# Designing a minibinder for a copper-binding protein

The target is a copper-binding protein from Alphaproteobacteria.

Target sequence: MTEPKRKSRMMRKFMMAAAISAFSTVALAQTAPVDGQITKIDQAQGKITLKHGPIKNLDMDGMTMVFAVAEPAMLKAVKVGDKVKFEADRVNGRLTVTMIAKAN

Starting minibinder: SLSAKERLILILENDEKLDKFLEIYETGLRDQIAELNPKIAEQLDKAVESGSDEDVDALIEEVRNHDDESELNTILWFAEQASPELLEFLKAQQ

Here is the predicted structure of the unmutated complex.
Amino acid sequence: MTEPKRKSRMMRKFMMAAAISAFSTVALAQTAPVDGQITKIDQAQGKITLKHGPIKNLDMDGMTMVFAVAEPAMLKAVKVGDKVKFEADRVNGRLTVTMIAKAN
Amino acid sequence: SLSAKERLILILENDEKLDKFLEIYETGLRDQIAELNPKIAEQLDKAVESGSDEDVDALIEEVRNHDDESELNTILWFAEQASPELLEFLKAQQ
Repeated sequence: MTEPKRKSRMMRKFMMAAAISAFSTVALAQTAPVDGQITKIDQAQGKITLKHGPIKNLDMDGMTMVFAVAEPAMLKAVKVGDKVKFEADRVNGRLTVTMIAKAN
Repeated sequence: SLSAKERLILILENDEKLDKFLEIYETGLRDQIAELNPKIAEQLDKAVESGSDEDVDALIEEVRNHDDESELNTILWFAEQASPELLEFLKAQQ
């Protein structure tokens, strides 16, 4: 027998005072290259997983994250395990690699 | 420090943070999460539609069994960008 763990969501939806910040941050052309290492490539979906250092233009700490790529051809020049320098930004709301090159 | 899995589960197990996460999912993150991981998005949609503990528990179980920390990091980053409340909550867990 399982007790209800949580209250109904209907009872909690009364409070919609959340400040939705619409950041219309224009993508600055001035991104800096970031060190990273490729841990996964998904060519079919145009995605790359990078273990990377801090990305200042995104206010992002070093971590391992999934990025879209701006051009599918970027994925053909690299392979899993490669150390790279890359740039990333938000493009149409998606985290996107805009430049990538092998660093080794 | 906490893994991405542990941090996401902390959100999902906290009634107030769960409600905030589901709100930002509905209003801005659905497509991004569905593109990233359709199964998690399916479970999120069920939790949103029903509001039931059973669907929330199924979502938590899906996250707990997820092997790809990079996808969970990406989800958390989207949530933090969309919600200062969730960002501050997760910072307080470190």

Every structure and outcome described here comes from computer predictions of the complex and its interface, not from measurement.

## Helix 6 and the surrounding contacts

What happens when the binder takes G51N, W77L and Q81E together? Predicted affinity is far lower, with no reliable binding pose. G51 and Q81 only graze the target, whereas W77, on binder helix 6, rests against target M60, M65, R90 and L95. Losing that large ring is the likeliest cause, though this candidate cannot separate the mutations.

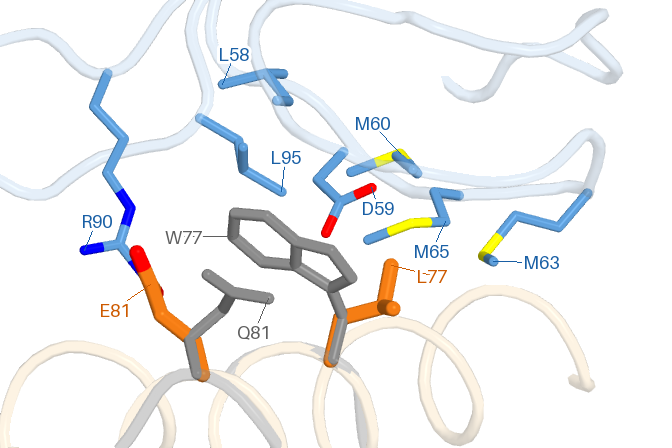
W77L and Q81E on the earlier pose near target M60, M65 and R90, with old side chains gray, new ones orange and target residues blue. Only one of the repeated predictions is pictured each time, with dashes for its possible hydrogen bonds; the text counts only contacts that most of the models share.

And if W77L comes with L18E and D19Q? This is predicted to be strongly deleterious, and no convincing complex forms. Besides the tryptophan, it removes the charge that pairs binder D19 with target R9 and R12, while binder L18 only brushes R9.

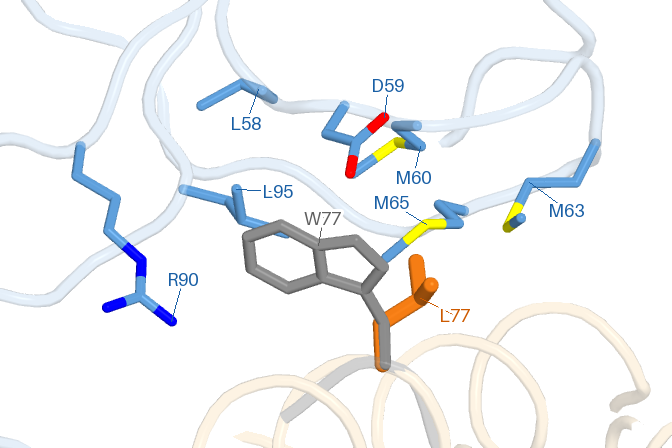
W77L on the earlier pose, among target M60, M65, R90 and L95.

What about D19S, L36K and N73F? Predicted affinity falls far below that of the start, and the binder's placement is uncertain. D19 loses its charge, lysine replaces a leucine lying against target V66, and a bulky ring replaces an asparagine that hydrogen-bonds to the backbone of target T64. Any of these could contribute.

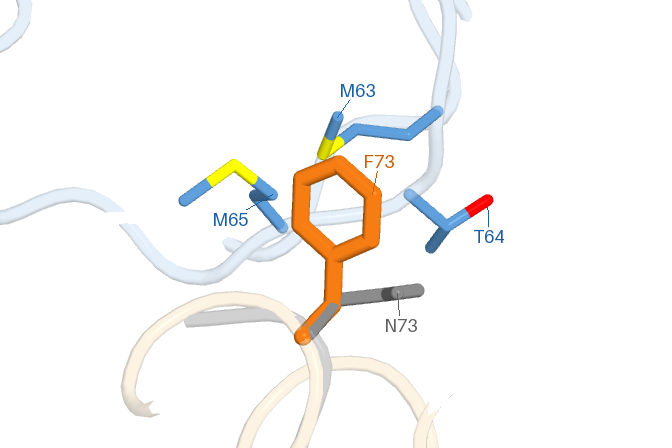
N73F on the earlier pose, beside target M63, T64 and M65.

Does V48Q, on binder helix 4, make a difference? It is predicted to be neutral, although the pose differs. The valine hardly reaches target K13 and the glutamine finds no lasting partner, so the start remains the best design so far.

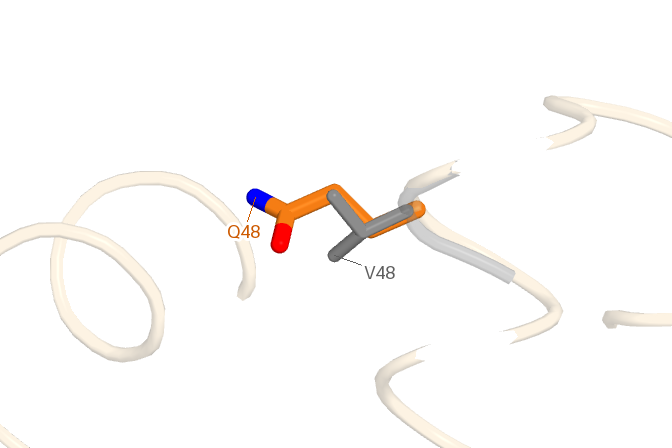
V48Q in the new pose, with no target residue near enough to draw.

What does L87K do on binder helix 7? Predicted affinity is higher, and the mutation is carried forward. The leucine has no stable target contact, but the long, positive lysine forms a salt bridge with D59 in a target loop. The pose also shifts, bringing binder W77 against target L58 and binder F78 against target R90, which may add to the gain.

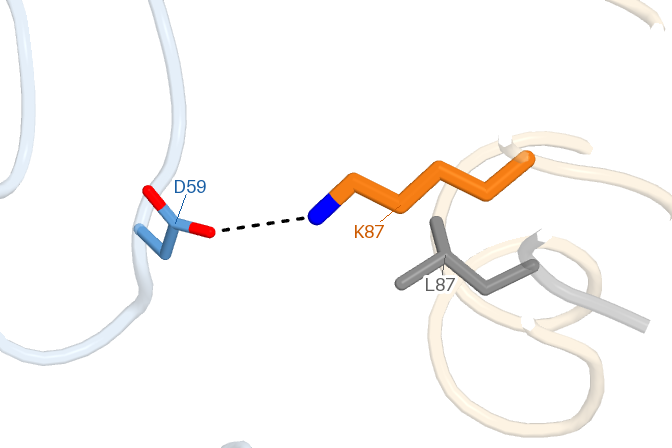
L87K and target D59.

How does W77L fare alone on this new background? Predicted affinity is much lower, with no dependable pose. Tryptophan spans target L58, M60, M65, R90 and L95. Leucine is also hydrophobic, but is probably too small to cover so broad a patch.

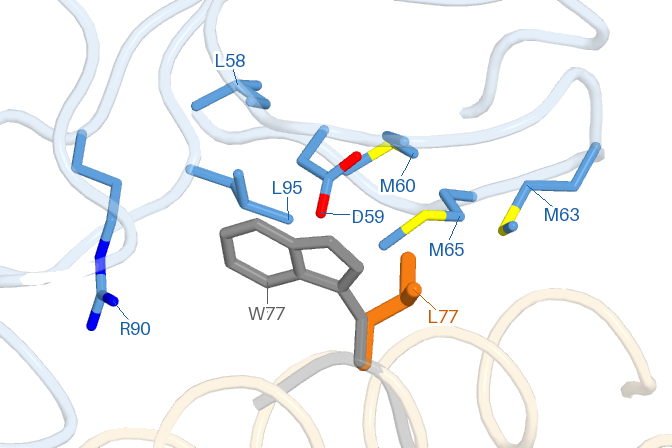
W77L on the earlier pose, facing target L58, M60, M65, R90 and L95.

## Helices 3 and 6 against the target's strands

What follows from combining E35H, E71A and F78N? The set is predicted to be highly deleterious, leaving the complex unresolved. It removes the acid that pairs binder E35 with target R94 and the ring that binder F78 lays against target R90; binder E71 merely skims target V66. The blame cannot be divided.

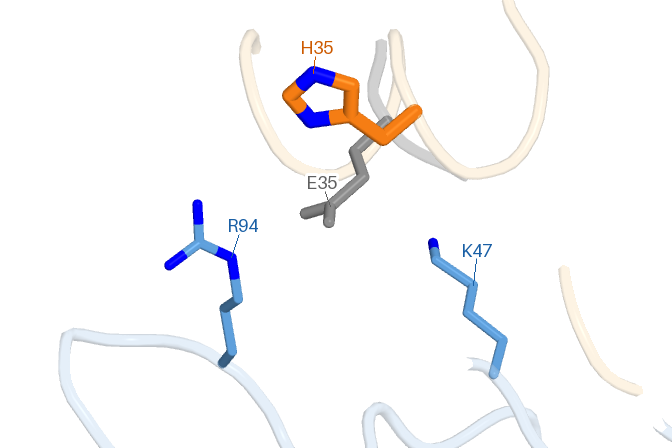
E35H on the earlier pose, near target K47 and R94.

Suppose the binder takes T74M instead? This is predicted to be beneficial and joins L87K in the best design so far. Threonine touches target M65 and hydrogen-bonds to the backbone of V66. Methionine gives up that bond but packs against both, plausibly suiting their nonpolar surface. As the pose shifts, binder Q32 also settles against target R94, while binder E35 stops packing against target K47.

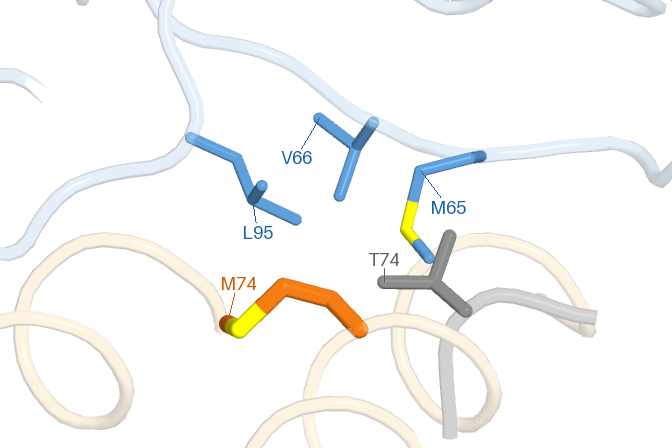
T74M with target M65, V66 and L95.

How does exchanging aromatic rings, with W77F, turn out? Predicted affinity drops steeply, and no pose is trustworthy. By now W77 both covers its patch and hydrogen-bonds to the backbone of target L58. Phenylalanine is smaller and lacks the ring NH. Together with the leucine result, this suggests that the site needs tryptophan's full size and shape.

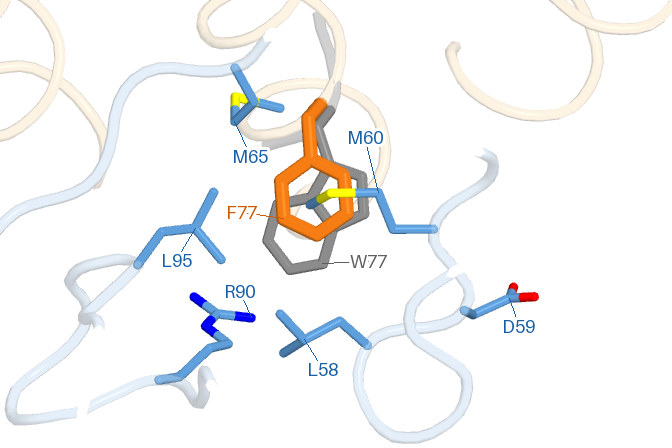
W77F on the earlier pose, among target L58, M60, M65, R90 and L95.

What comes of E35Y on binder helix 3? Predicted affinity is lower. Glutamate makes salt bridges with target K47 and R94, whereas tyrosine leans on them and on target A68, with a hydrogen bond to the backbone of target Q45. Packing apparently cannot replace charge pairing here, though contacts also disappear elsewhere, including the bridge from binder K87 to target D59.

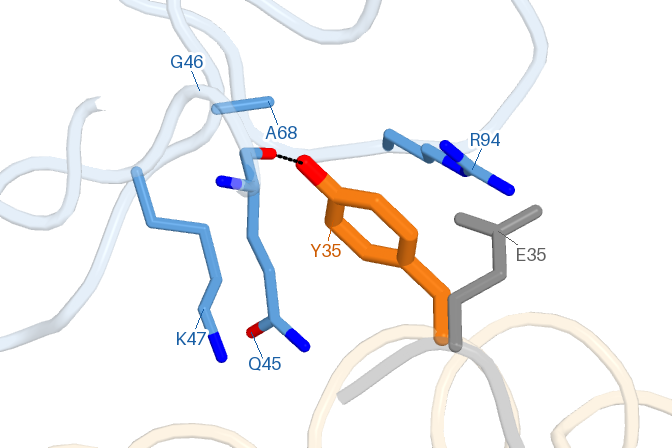
E35Y in the new pose, with target Q45, K47, A68 and R94.

## The target's N-terminal region

Does lengthening an acid, with D19E, matter? Predicted affinity is essentially unchanged, and the mutation is not kept. Binder D19 has by now lost its initial salt bridges and only grazes target R6, K7 and S8. Glutamate makes no persistent contact, so little seems to be at stake.

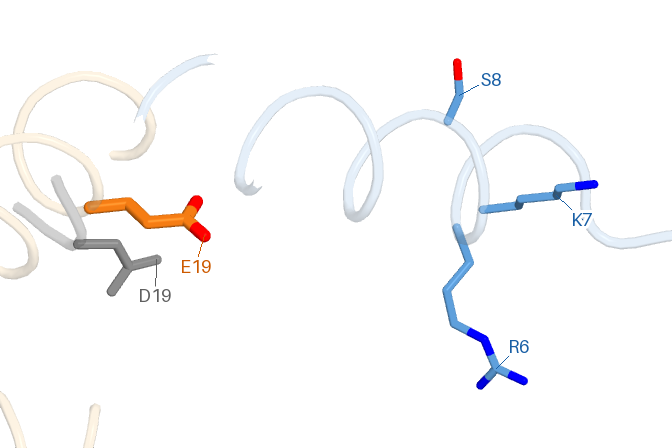
D19E near target R6, K7 and S8.

What if D19N, E35K and S52D arrive together? The candidate has far lower predicted affinity and no credible pose. Binder D19 and S52 have little or no target contact, so suspicion falls on E35K, which puts a positive charge opposite target K47 and R94. That mutation is not tested alone, however.

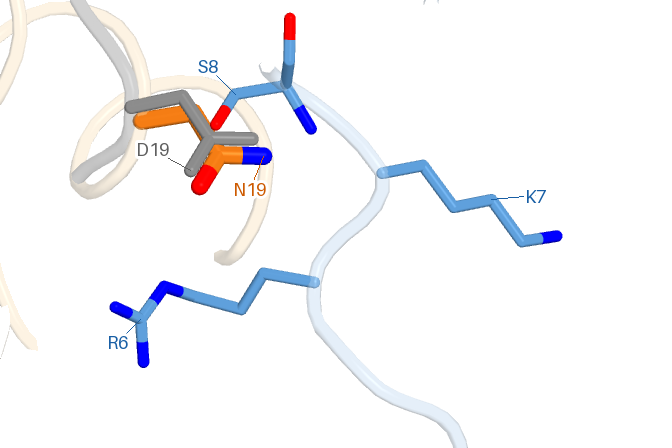
D19N on the earlier pose, beside target R6, K7 and S8.

And V56E, on binder helix 5? It is predicted to be severely deleterious. Valine sits against target R6, and although glutamate could in principle pair with an arginine, the binder no longer has a clear placement. The valine's nonpolar packing may matter, but the contacts do not fully explain so large a loss.

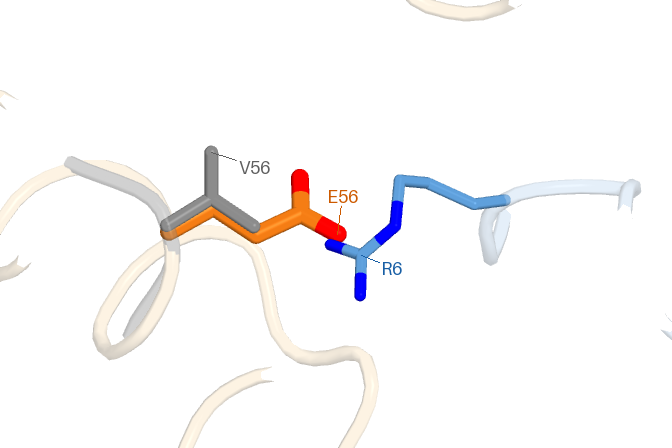
V56E on the earlier pose, next to target R6.

## Along the target strands at M65 and R94

What is the effect of N73L on binder helix 6? Predicted affinity is much lower, with the pose left in doubt. Asparagine lies against target M63 and M65 and hydrogen-bonds to the backbone of T64. Leucine is similar in size but its side chain cannot hydrogen-bond, suggesting that this polar link helps position the helix.

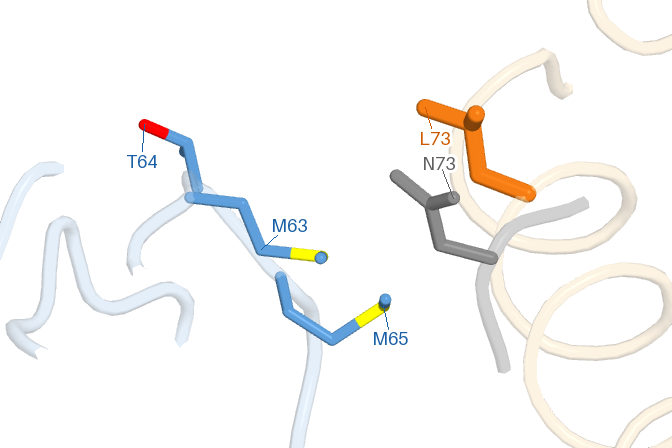
N73L with target M63, T64 and M65.

How about S70A, a turn away? Predicted affinity is higher, making this the best design so far. Alanine nestles against target T64 and M65 just as serine does, so the contacts do not explain the gain. Alanine's preference for helices, or having no hydroxyl to bury, might.

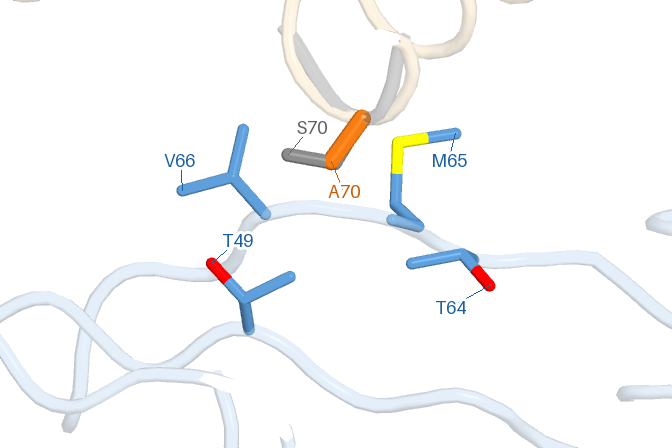
S70A beside target T49, T64, M65 and V66.

Where do E35R, N73A and F78P lead? They are predicted to be strongly deleterious, and no reliable complex emerges. Arginine reverses the charge facing target K47 and R94, and alanine removes the amide beside target T64. Proline takes away the ring against target R90 and L95 and may distort the binder's helix. Each is a plausible cause.

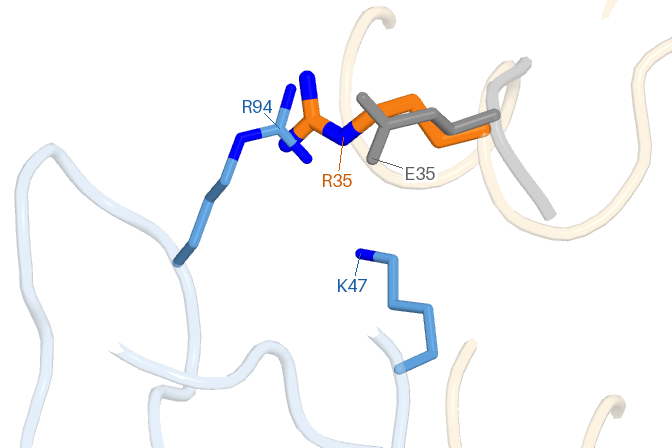
E35R on the earlier pose, opposite target K47 and R94.

Does D31E on binder helix 3 change anything? It is predicted to be neutral and is left behind. Either acid makes only glancing contact with target R94, and the extra length yields no salt bridge.

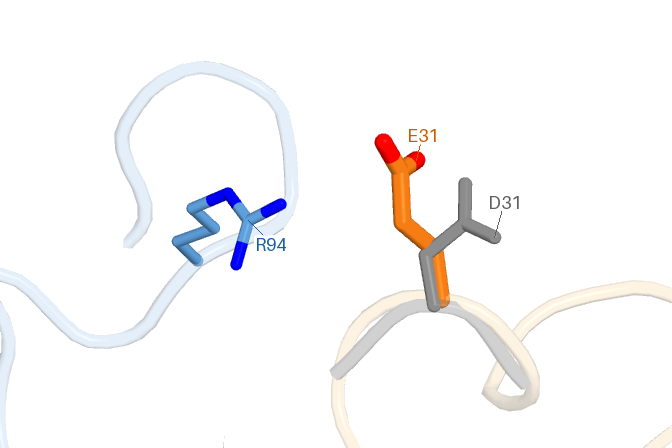
D31E in the new pose, near target R94.

What results from N37S, M74T and F78Y together? Predicted affinity rises, and all three are carried forward. Tyrosine keeps the packing against target R90 and L95 and adds a hydrogen bond to the L95 backbone. Threonine restores the bond to the backbone of target V66, while binder residue 37 has no regular target contact in either form. Binder E35 also trades its salt bridge with target K47 for a backbone hydrogen bond. F78Y is a tempting explanation, since methionine earlier outranks threonine at position 74, but no candidate isolates it.

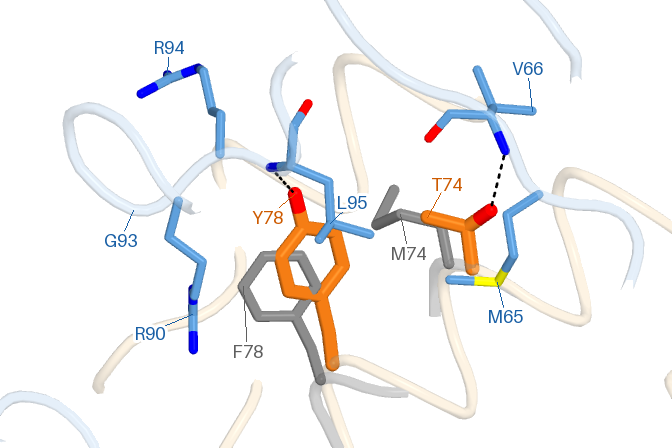
F78Y and M74T in the new pose, with target M65, V66, R90 and L95.

What does T74E do to this design? Predicted affinity is far lower. In a shifted pose, glutamate lies against target M65, V66 and L95 without the backbone hydrogen bond. Methionine lacks that bond too and is favored, so the likelier cost is burying a charge among nonpolar side chains.

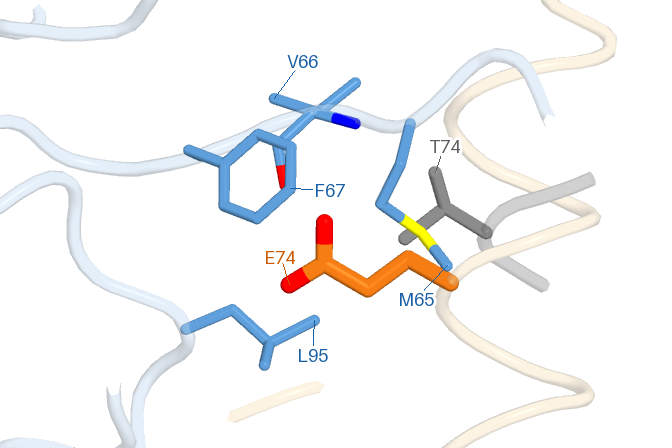
T74E among target M65, V66, F67 and L95.

## The whole interface

The best design overall carries N37S, S70A, F78Y and L87K, with position 74 back at threonine. Its predicted affinity is far higher than that of the start, and its interface is modelled with confidence.

Final sequence: SLSAKERLILILENDEKLDKFLEIYETGLRDQIAELSPKIAEQLDKAVESGSDEDVDALIEEVRNHDDEAELNTILWYAEQASPELKEFLKAQQ

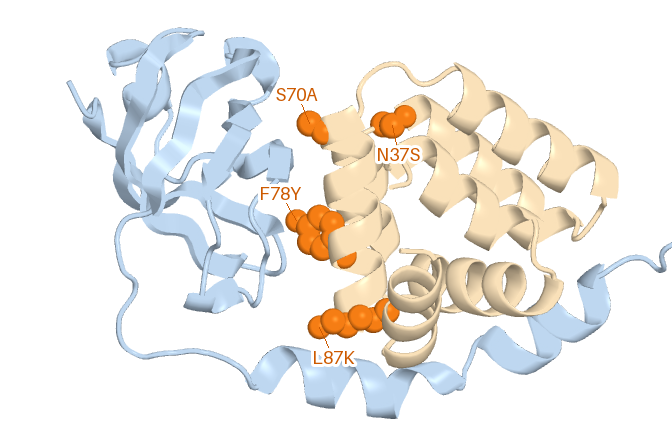
The final complex, with the target pale blue, the binder pale orange and side chains that differ from the start as orange spheres.

So what does this target want? The predictions favor a binder helix laid along target M63 to V66, with W77 covering the patch of target L58, M60, M65, R90 and L95. On that helix they favor a small alanine at 70, a hydrogen-bonding asparagine at 73, uncharged methionine or threonine at 74, and an aromatic ring at 78, possibly best as tyrosine. Around this core, binder L36 offers a nonpolar side chain to target V66, and charges are matched: binder E35 with target R94, binder K87 with target D59, and binder D68, never varied, with target K40.

The predictions argue against shrinking binder W77, replacing the amide of N73, putting glutamate at 56 or 74, or giving up the acid at 35.